Mutating a minibinder against an FGGY carbohydrate kinase domain

The target is a carbohydrate kinase FGGY C-terminal domain-containing protein from Betaproteobacteria.

Target sequence: MAASVPDSDGVCLVPAFAGLGAPQWNPKARGSMFGITRGTTRAHIARAAMDAIAHQVTDVLDAMRKDAGVPLTNLRVDGGASTNNVLMQTQADLLGICVVRPKMLETTALGVAYLAGLAVGFWSGVDELKQHWQVDAVFERSITNELVNNRRDEWLRAVSAVEYWSNSKG

Starting binder sequence: SSERDEELAEVLEEVVEIFSDYLDSDYLEVYLYYYDEYGEEPGRLSPRARRMFEQQRRSTRAMIEVYEDLIDELR

Predicted structure:
Amino acid sequence: MAASVPDSDGVCLVPAFAGLGAPQWNPKARGSMFGITRGTTRAHIARAAMDAIAHQVTDVLDAMRKDAGVPLTNLRVDGGASTNNVLMQTQADLLGICVVRPKMLETTALGVAYLAGLAVGFWSGVDELKQHWQVDAVFERSITNELVNNRRDEWLRAVSAVEYWSNSKG
Amino acid sequence: SSERDEELAEVLEEVVEIFSDYLDSDYLEVYLYYYDEYGEEPGRLSPRARRMFEQQRRSTRAMIEVYEDLIDELR
């Protein structure tokens, strides 16, 4: 459904149902949806939900980059969301770093097994762990910086509207 | 429920499914970050980054609960 449209056609979902985390840290914020028109379809709403995930992850990682000063070059995602190619591509576009999907279907369980192996000395180190995780796909930024900036600006305007609503004098 | 109620329930189910898949996912940046950037050990997200992601996930769980309750009422 969400993948059947090229974008959300201006629909923006801010899923602030328990407030906004970093960088806003606003517990008064509430979930909102903006940009609905007569042309809005189920597919556009579903796409807006997918886009919101990518934007929220971007917001957190951008805040971490700014605060820590430590560069991020890759993001590995496993589990259910990693099977959604449109979401992975959107994430890579917005972050401007590679998003990596591992080849293993149960990568979360395998990751836990690898960490357990480190704890009991089964693995010699990080390099051995890397050898066991095979890559299924790598997603790189595929759109212009201008388009990314426009999409980020639209998201941040929506977040600002949510904050304005939460902080109104009422 | 009416036909319009069922159409709304279907949209909410799609949204719930998308966010549930996100909650079932692990963003293992910590493993790749150390592996690809520093060439040493898989790192973990800092405690600060983990708190940031946890707040986002808490908001997502709250949304899922609200939408699931609404879906039940529509059907």

All structures and changes in binding described here are computed predictions, and none has been checked by experiment.

Round 1 applies p.Tyr31Ala + p.Leu32Ile + p.Ser59Asp, which is predicted to bind worse than the start. Binder Tyr31 and Leu32 only graze the target, but Ser59, in helix 3, hydrogen bonds to the backbone of the target's Pro15 to Gly19 loop. Aspartate may fit poorly there, though the variant has no reliable pose to show it.

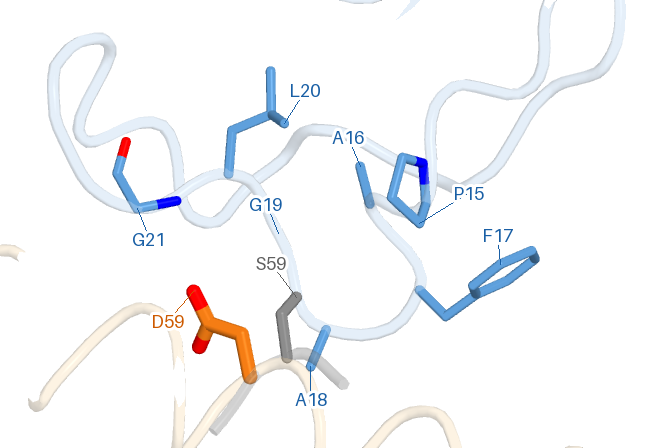
The p.Ser59Asp site by target Pro15 to Gly21, with the old side chain gray, the new one orange and target residues blue. In every panel, a dashed line is a polar contact in that particular model; the text counts only contacts that most of the models share.

Round 2, p.Glu14Asp, is predicted to bind more tightly. In helix 1, glutamate rests against target Met1 and Ala46, whereas aspartate forms a salt bridge with target Arg42. The shorter side chain seems to position the same charge better, and this design becomes the running best.

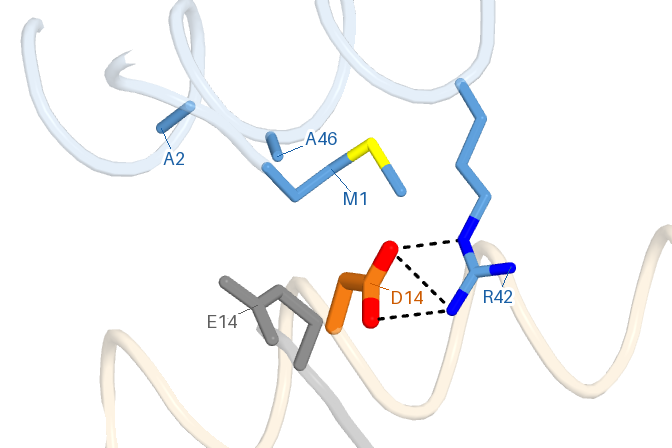
The p.Glu14Asp site with target Met1, Arg42 and Ala46.

Round 3, p.Asp21His, scores below the running best. Histidine lies against target Gly80 and Ala81, but the backbone hydrogen bond to Ala81 disappears. Ring packing is apparently a poor substitute for that bond.

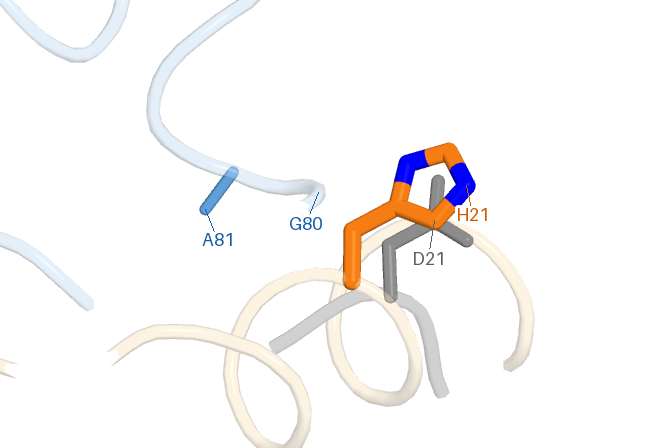
The p.Asp21His site with target Gly80 and Ala81.

In round 4, p.Tyr34Phe + p.Met63Phe is predicted to be harmful. Both positions keep their target partners, Val70 for the first and Pro15 and Phe17 for the second. Elsewhere, binder Ser59 loses its hydrogen bond to target Ala18, which may matter, but neither mutation can be singled out.

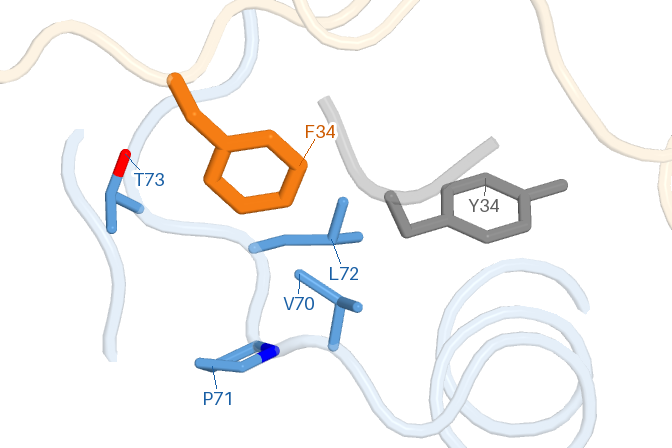
The p.Tyr34Phe site by target Val70 to Thr73, with the old binder overlaid on the new pose.

Round 5 brings p.Phe19Val + p.Tyr34Met + p.Ser59Phe, predicted to bind far more weakly. No dependable pose emerges. In the running best, binder Phe19 sits against target Leu13, Pro15, Ala49 and Ile53. Valine may underfill that hydrophobic patch, while phenylalanine at binder position 59 replaces a hydrogen-bonding hydroxyl with a bulky ring.

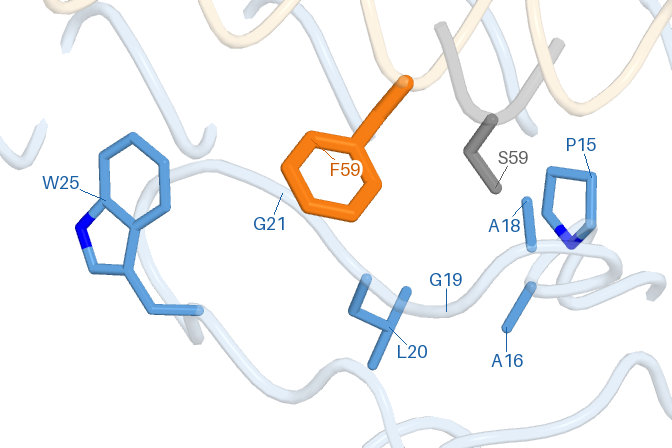
The p.Ser59Phe site with target Pro15, Ala18, Gly19 and Trp25.

Round 6, p.Phe19Gly, is predicted to be damaging. Glycine makes no lasting contact with the patch the ring covered. This single mutation suggests that the packing matters, although glycine may also loosen helix 1.

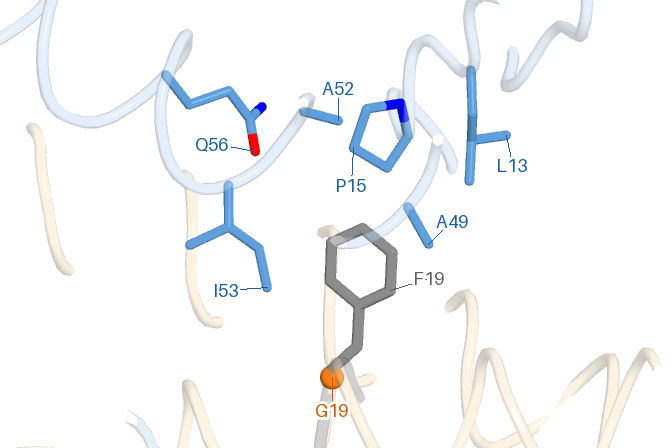
The p.Phe19Gly site with target Leu13, Pro15, Ala49 and Ile53.

In round 7, p.Val11Gln + p.Phe19Ile scores far below the running best. Binder Val11 normally touches target Arg42 and Ile45, so the pair makes one hydrophobic contact polar and removes the ring from another. That could undermine helix 1's grip, but the variant cannot be placed with confidence.

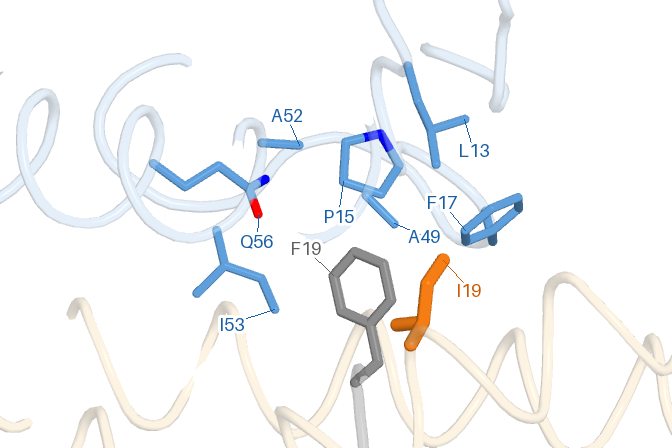
The p.Phe19Ile site with target Leu13, Pro15, Ala49 and Ile53.

Round 8, p.Tyr27Val + p.Glu29Leu, is predicted to bind worse. In helix 2, binder Tyr27 reaches target Val57, Val77 and Ala81, and valine loses those contacts. Leucine replaces a disengaged glutamate and only brushes target Arg76, so the missing ring is the likelier cause.

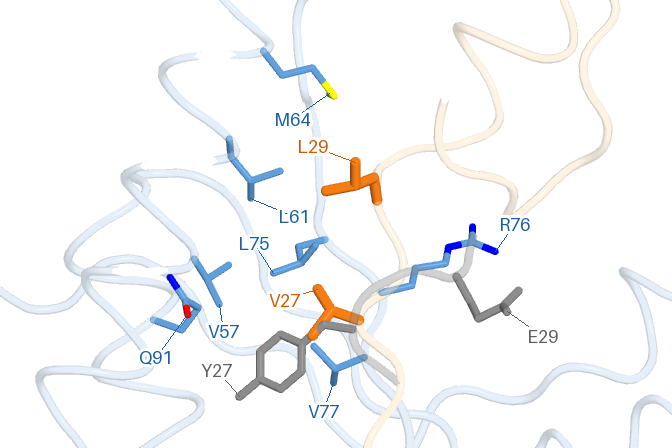
The p.Tyr27Val + p.Glu29Leu sites with target Val57, Arg76 and Val77.

Round 9, p.Tyr27Trp, is predicted to be tolerated, with no clear gain. Tryptophan keeps target Val57 and Val77, leaves Ala81, and reaches Ile53, Leu87, Met88 and Gln91. The site seems to accept a larger aromatic without rewarding it, and the running best keeps tyrosine.

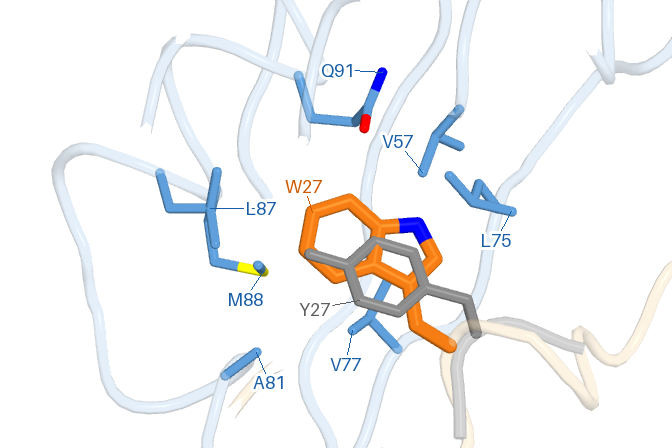
The p.Tyr27Trp site with target Val57, Val77, Leu87 and Met88.

In round 10, p.Ala49Met + p.Phe53Ile + p.Met63Tyr is predicted to be very damaging. Along helix 3, position 49 stays on target Met64, while position 53 leaves target Val57, Val60 and Leu61 to join it. Binder Tyr63 gains a hydrogen bond to the target's Pro15 backbone but loses Phe17. Binder Gln56 and Ser59 also lose bonds to the target backbone, suggesting a less well seated helix.

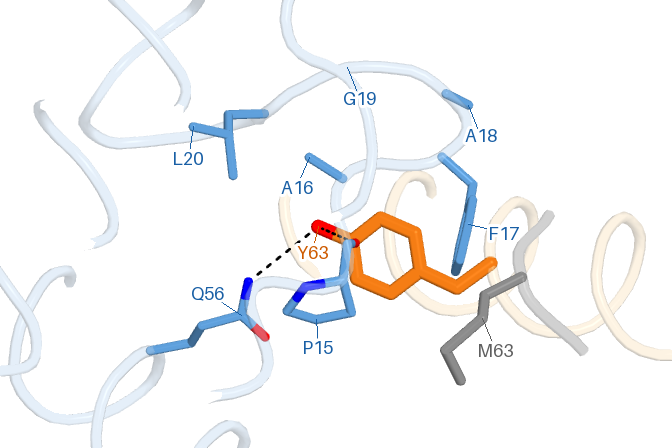
The p.Met63Tyr site with target Pro15, Ala16 and Phe17.

Round 11, p.Asp14Trp, is predicted to bind much more weakly. Tryptophan trades the salt bridge with target Arg42 for packing against Met1 and Ala46, and the binder shifts. The original glutamate had those same partners, so the salt bridge looks like aspartate's advantage over both.

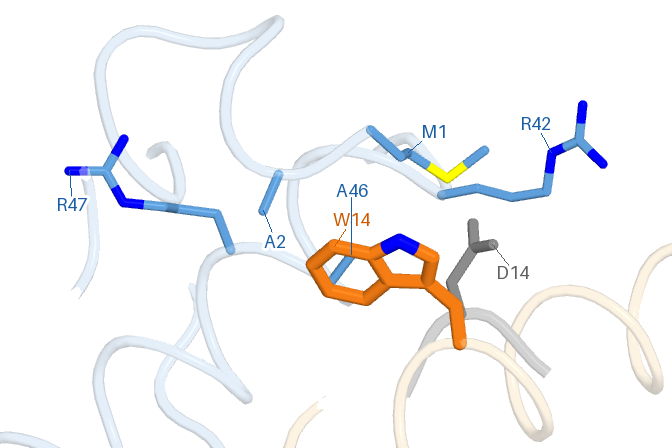
The p.Asp14Trp site with target Met1, Arg42 and Ala46.

Round 12 pairs two loop mutations, p.Asp26Gln + p.Gly43Leu, and is predicted to be advantageous. Binder Asp26 sits close to the like charge of target Asp78. Neutral glutamine keeps the backbone hydrogen bond there and adds a bond to target Thr108. Leucine reaches target Met64, where glycine had no stable contact. Reduced repulsion, added hydrophobic packing or both could explain the gain, and both mutations carry forward.

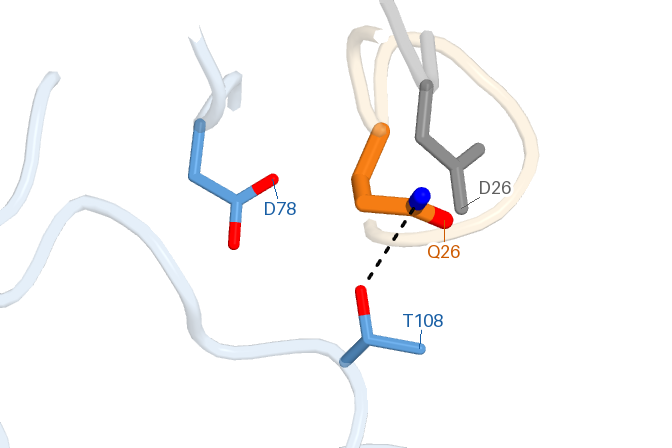
The p.Asp26Gln site with target Asp78 and Thr108.

In round 13, p.Tyr31Ala + p.Ser46Thr + p.Tyr67Phe scores above the running best and replaces it. Alanine gives up tyrosine's contacts with target Leu75 and Arg76, threonine preserves the hydrogen bond to target Asp67, and phenylalanine stays against target Phe17. Binder Gln26 loses its bond to target Thr108. These contacts do not explain the gain.

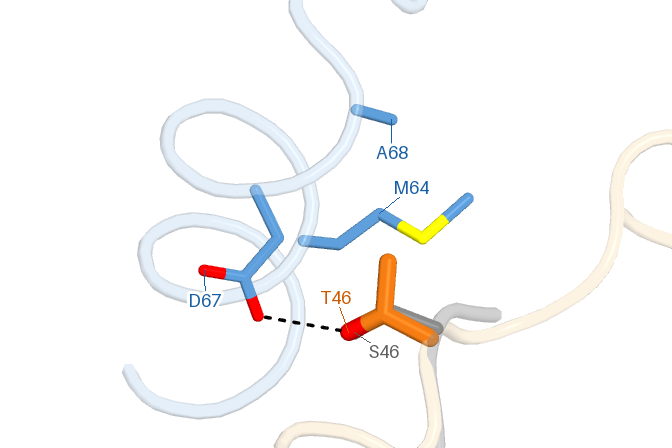
The p.Ser46Thr site with target Met64, Asp67 and Ala68.

Round 14, p.Tyr35Pro + p.Gln56Asn, is predicted to be harmless but no better, and is not kept. Proline removes only a glancing contact with target Thr108 and Val112. The shorter amide at binder position 56 moves its hydrogen bond from the backbone of the target's own Gln56 to that of Gly21, perhaps an even exchange.

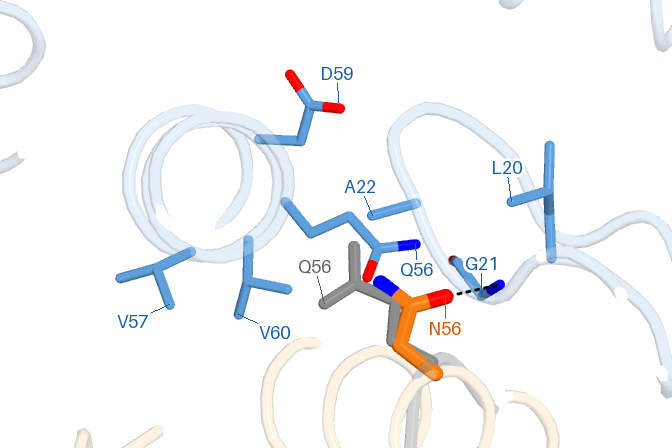
The p.Gln56Asn site with target Gly21, Ala22 and Gln56.

In round 15, p.Glu7Arg + p.Met52Ile + p.Gln56Asn scores about level with the running best, which stays. Binder position 7 remains out of steady contact. Isoleucine holds target Ala22 and Val60 while swapping Asp59 and Ala63 for Gly21. Asparagine touches target Gln56 without the earlier hydrogen bond, so that bond seems dispensable in this combination.

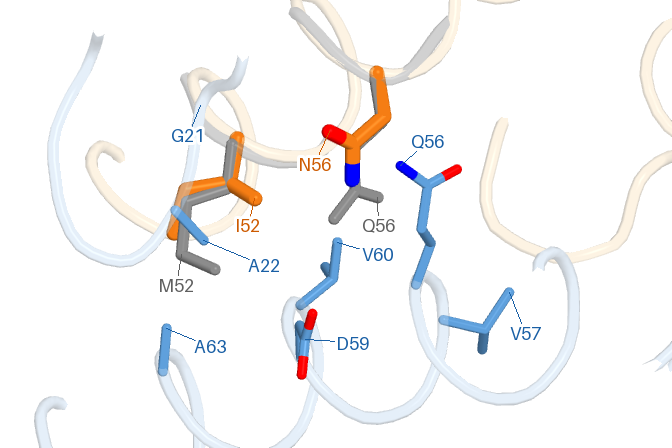
The p.Met52Ile + p.Gln56Asn sites with target Gly21, Ala22, Gln56 and Val60.

Round 16, p.Tyr33Thr + p.Thr60Gln, is predicted to be neutral and is set aside. Binder position 33 has no lasting partner either way. Where Thr60 only skims the target, glutamine meets target Pro15 and hydrogen bonds to target Gln56. Bonds lost by binder Gln26 and Gln55 may offset this.

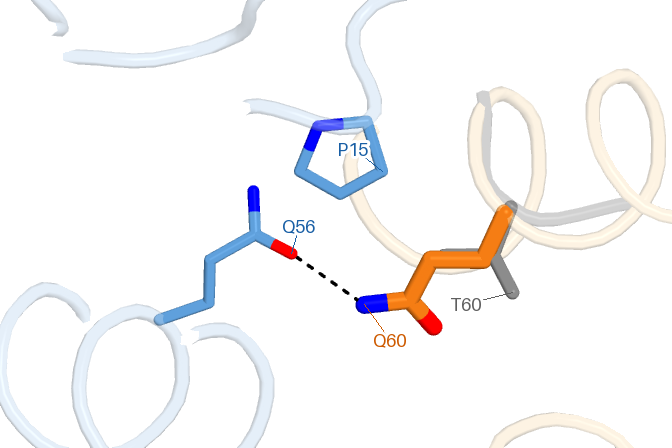
The p.Thr60Gln site with target Pro15 and Gln56.

Round 17, p.Tyr33Thr alone, is predicted to bind about as well as the running best, which is unchanged. Neither side chain engages the target steadily, which probably explains the indifference.

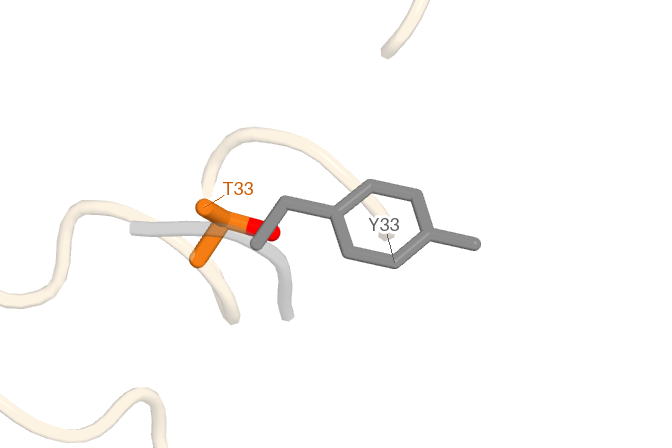
The p.Tyr33Thr site, with no target residue near enough to draw.

In round 18, p.Tyr22Leu + p.Ser59Arg is predicted to bind far worse. The pair removes a helix 1 ring that lies on target Ile53 and Val57, and puts a long, charged side chain where serine bonds to the backbone of target Ala18 and Gly19. Crowding is plausible, but there is no trustworthy pose to inspect.

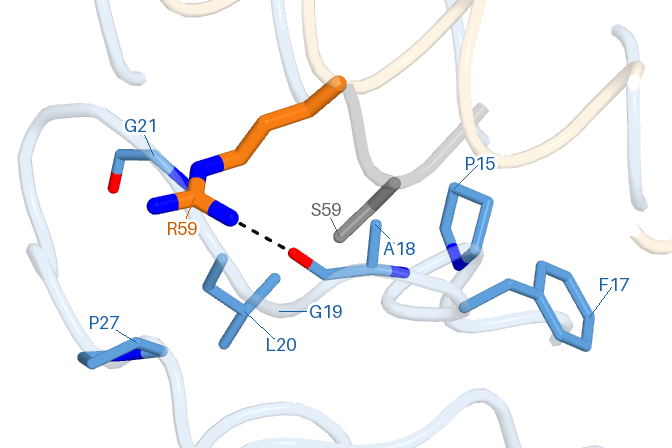
The p.Ser59Arg site with target Pro15, Phe17, Ala18 and Gly19.

The best design overall comes from round 13. It carries p.Glu14Asp + p.Asp26Gln + p.Tyr31Ala + p.Gly43Leu + p.Ser46Thr + p.Tyr67Phe, has a confidently modelled interface, and is predicted to bind far better than the start.

Final binder sequence: SSERDEELAEVLEDVVEIFSDYLDSQYLEVALYYYDEYGEEPLRLTPRARRMFEQQRRSTRAMIEVFEDLIDELR

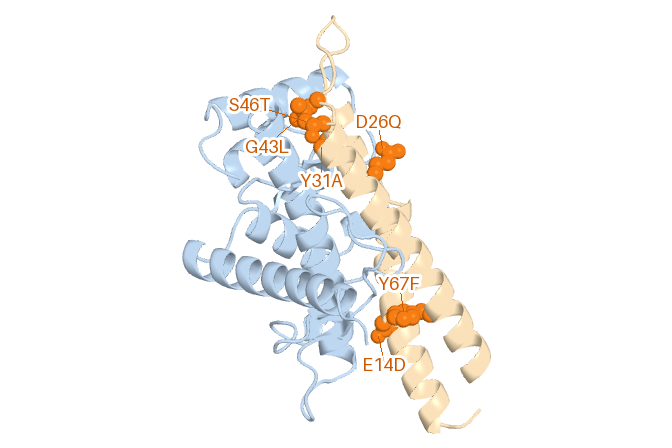
The whole final complex, with the target pale blue, the binder pale orange and side chains that differ from the start as orange spheres.

The predictions favor a binder that covers the target's hydrophobic surface with large side chains. Binder Phe19 fills the patch around target Pro15 and Ile53, and either tyrosine or tryptophan at position 27 suits target Val57 and Val77. Binder Tyr22, Leu43 and Phe53 extend the packing along target Ile53 to Met64, while binder Met63 and Phe67 meet target Phe17, though these positions change only alongside others.

Among polar contacts, the predictions favor aspartate at binder position 14, facing target Arg42. With less certainty, they favor a neutral residue at 26 beside target Asp78, a hydroxyl at 46 for target Asp67, and a small serine at 59 against the target's Pro15 to Gly19 loop. They argue against shrinking the rings at 19 and 27, or placing tryptophan at 14 or histidine at 21. Charge or bulk at 59 also looks risky: every such variant loses a reliable pose, although each carries other mutations too.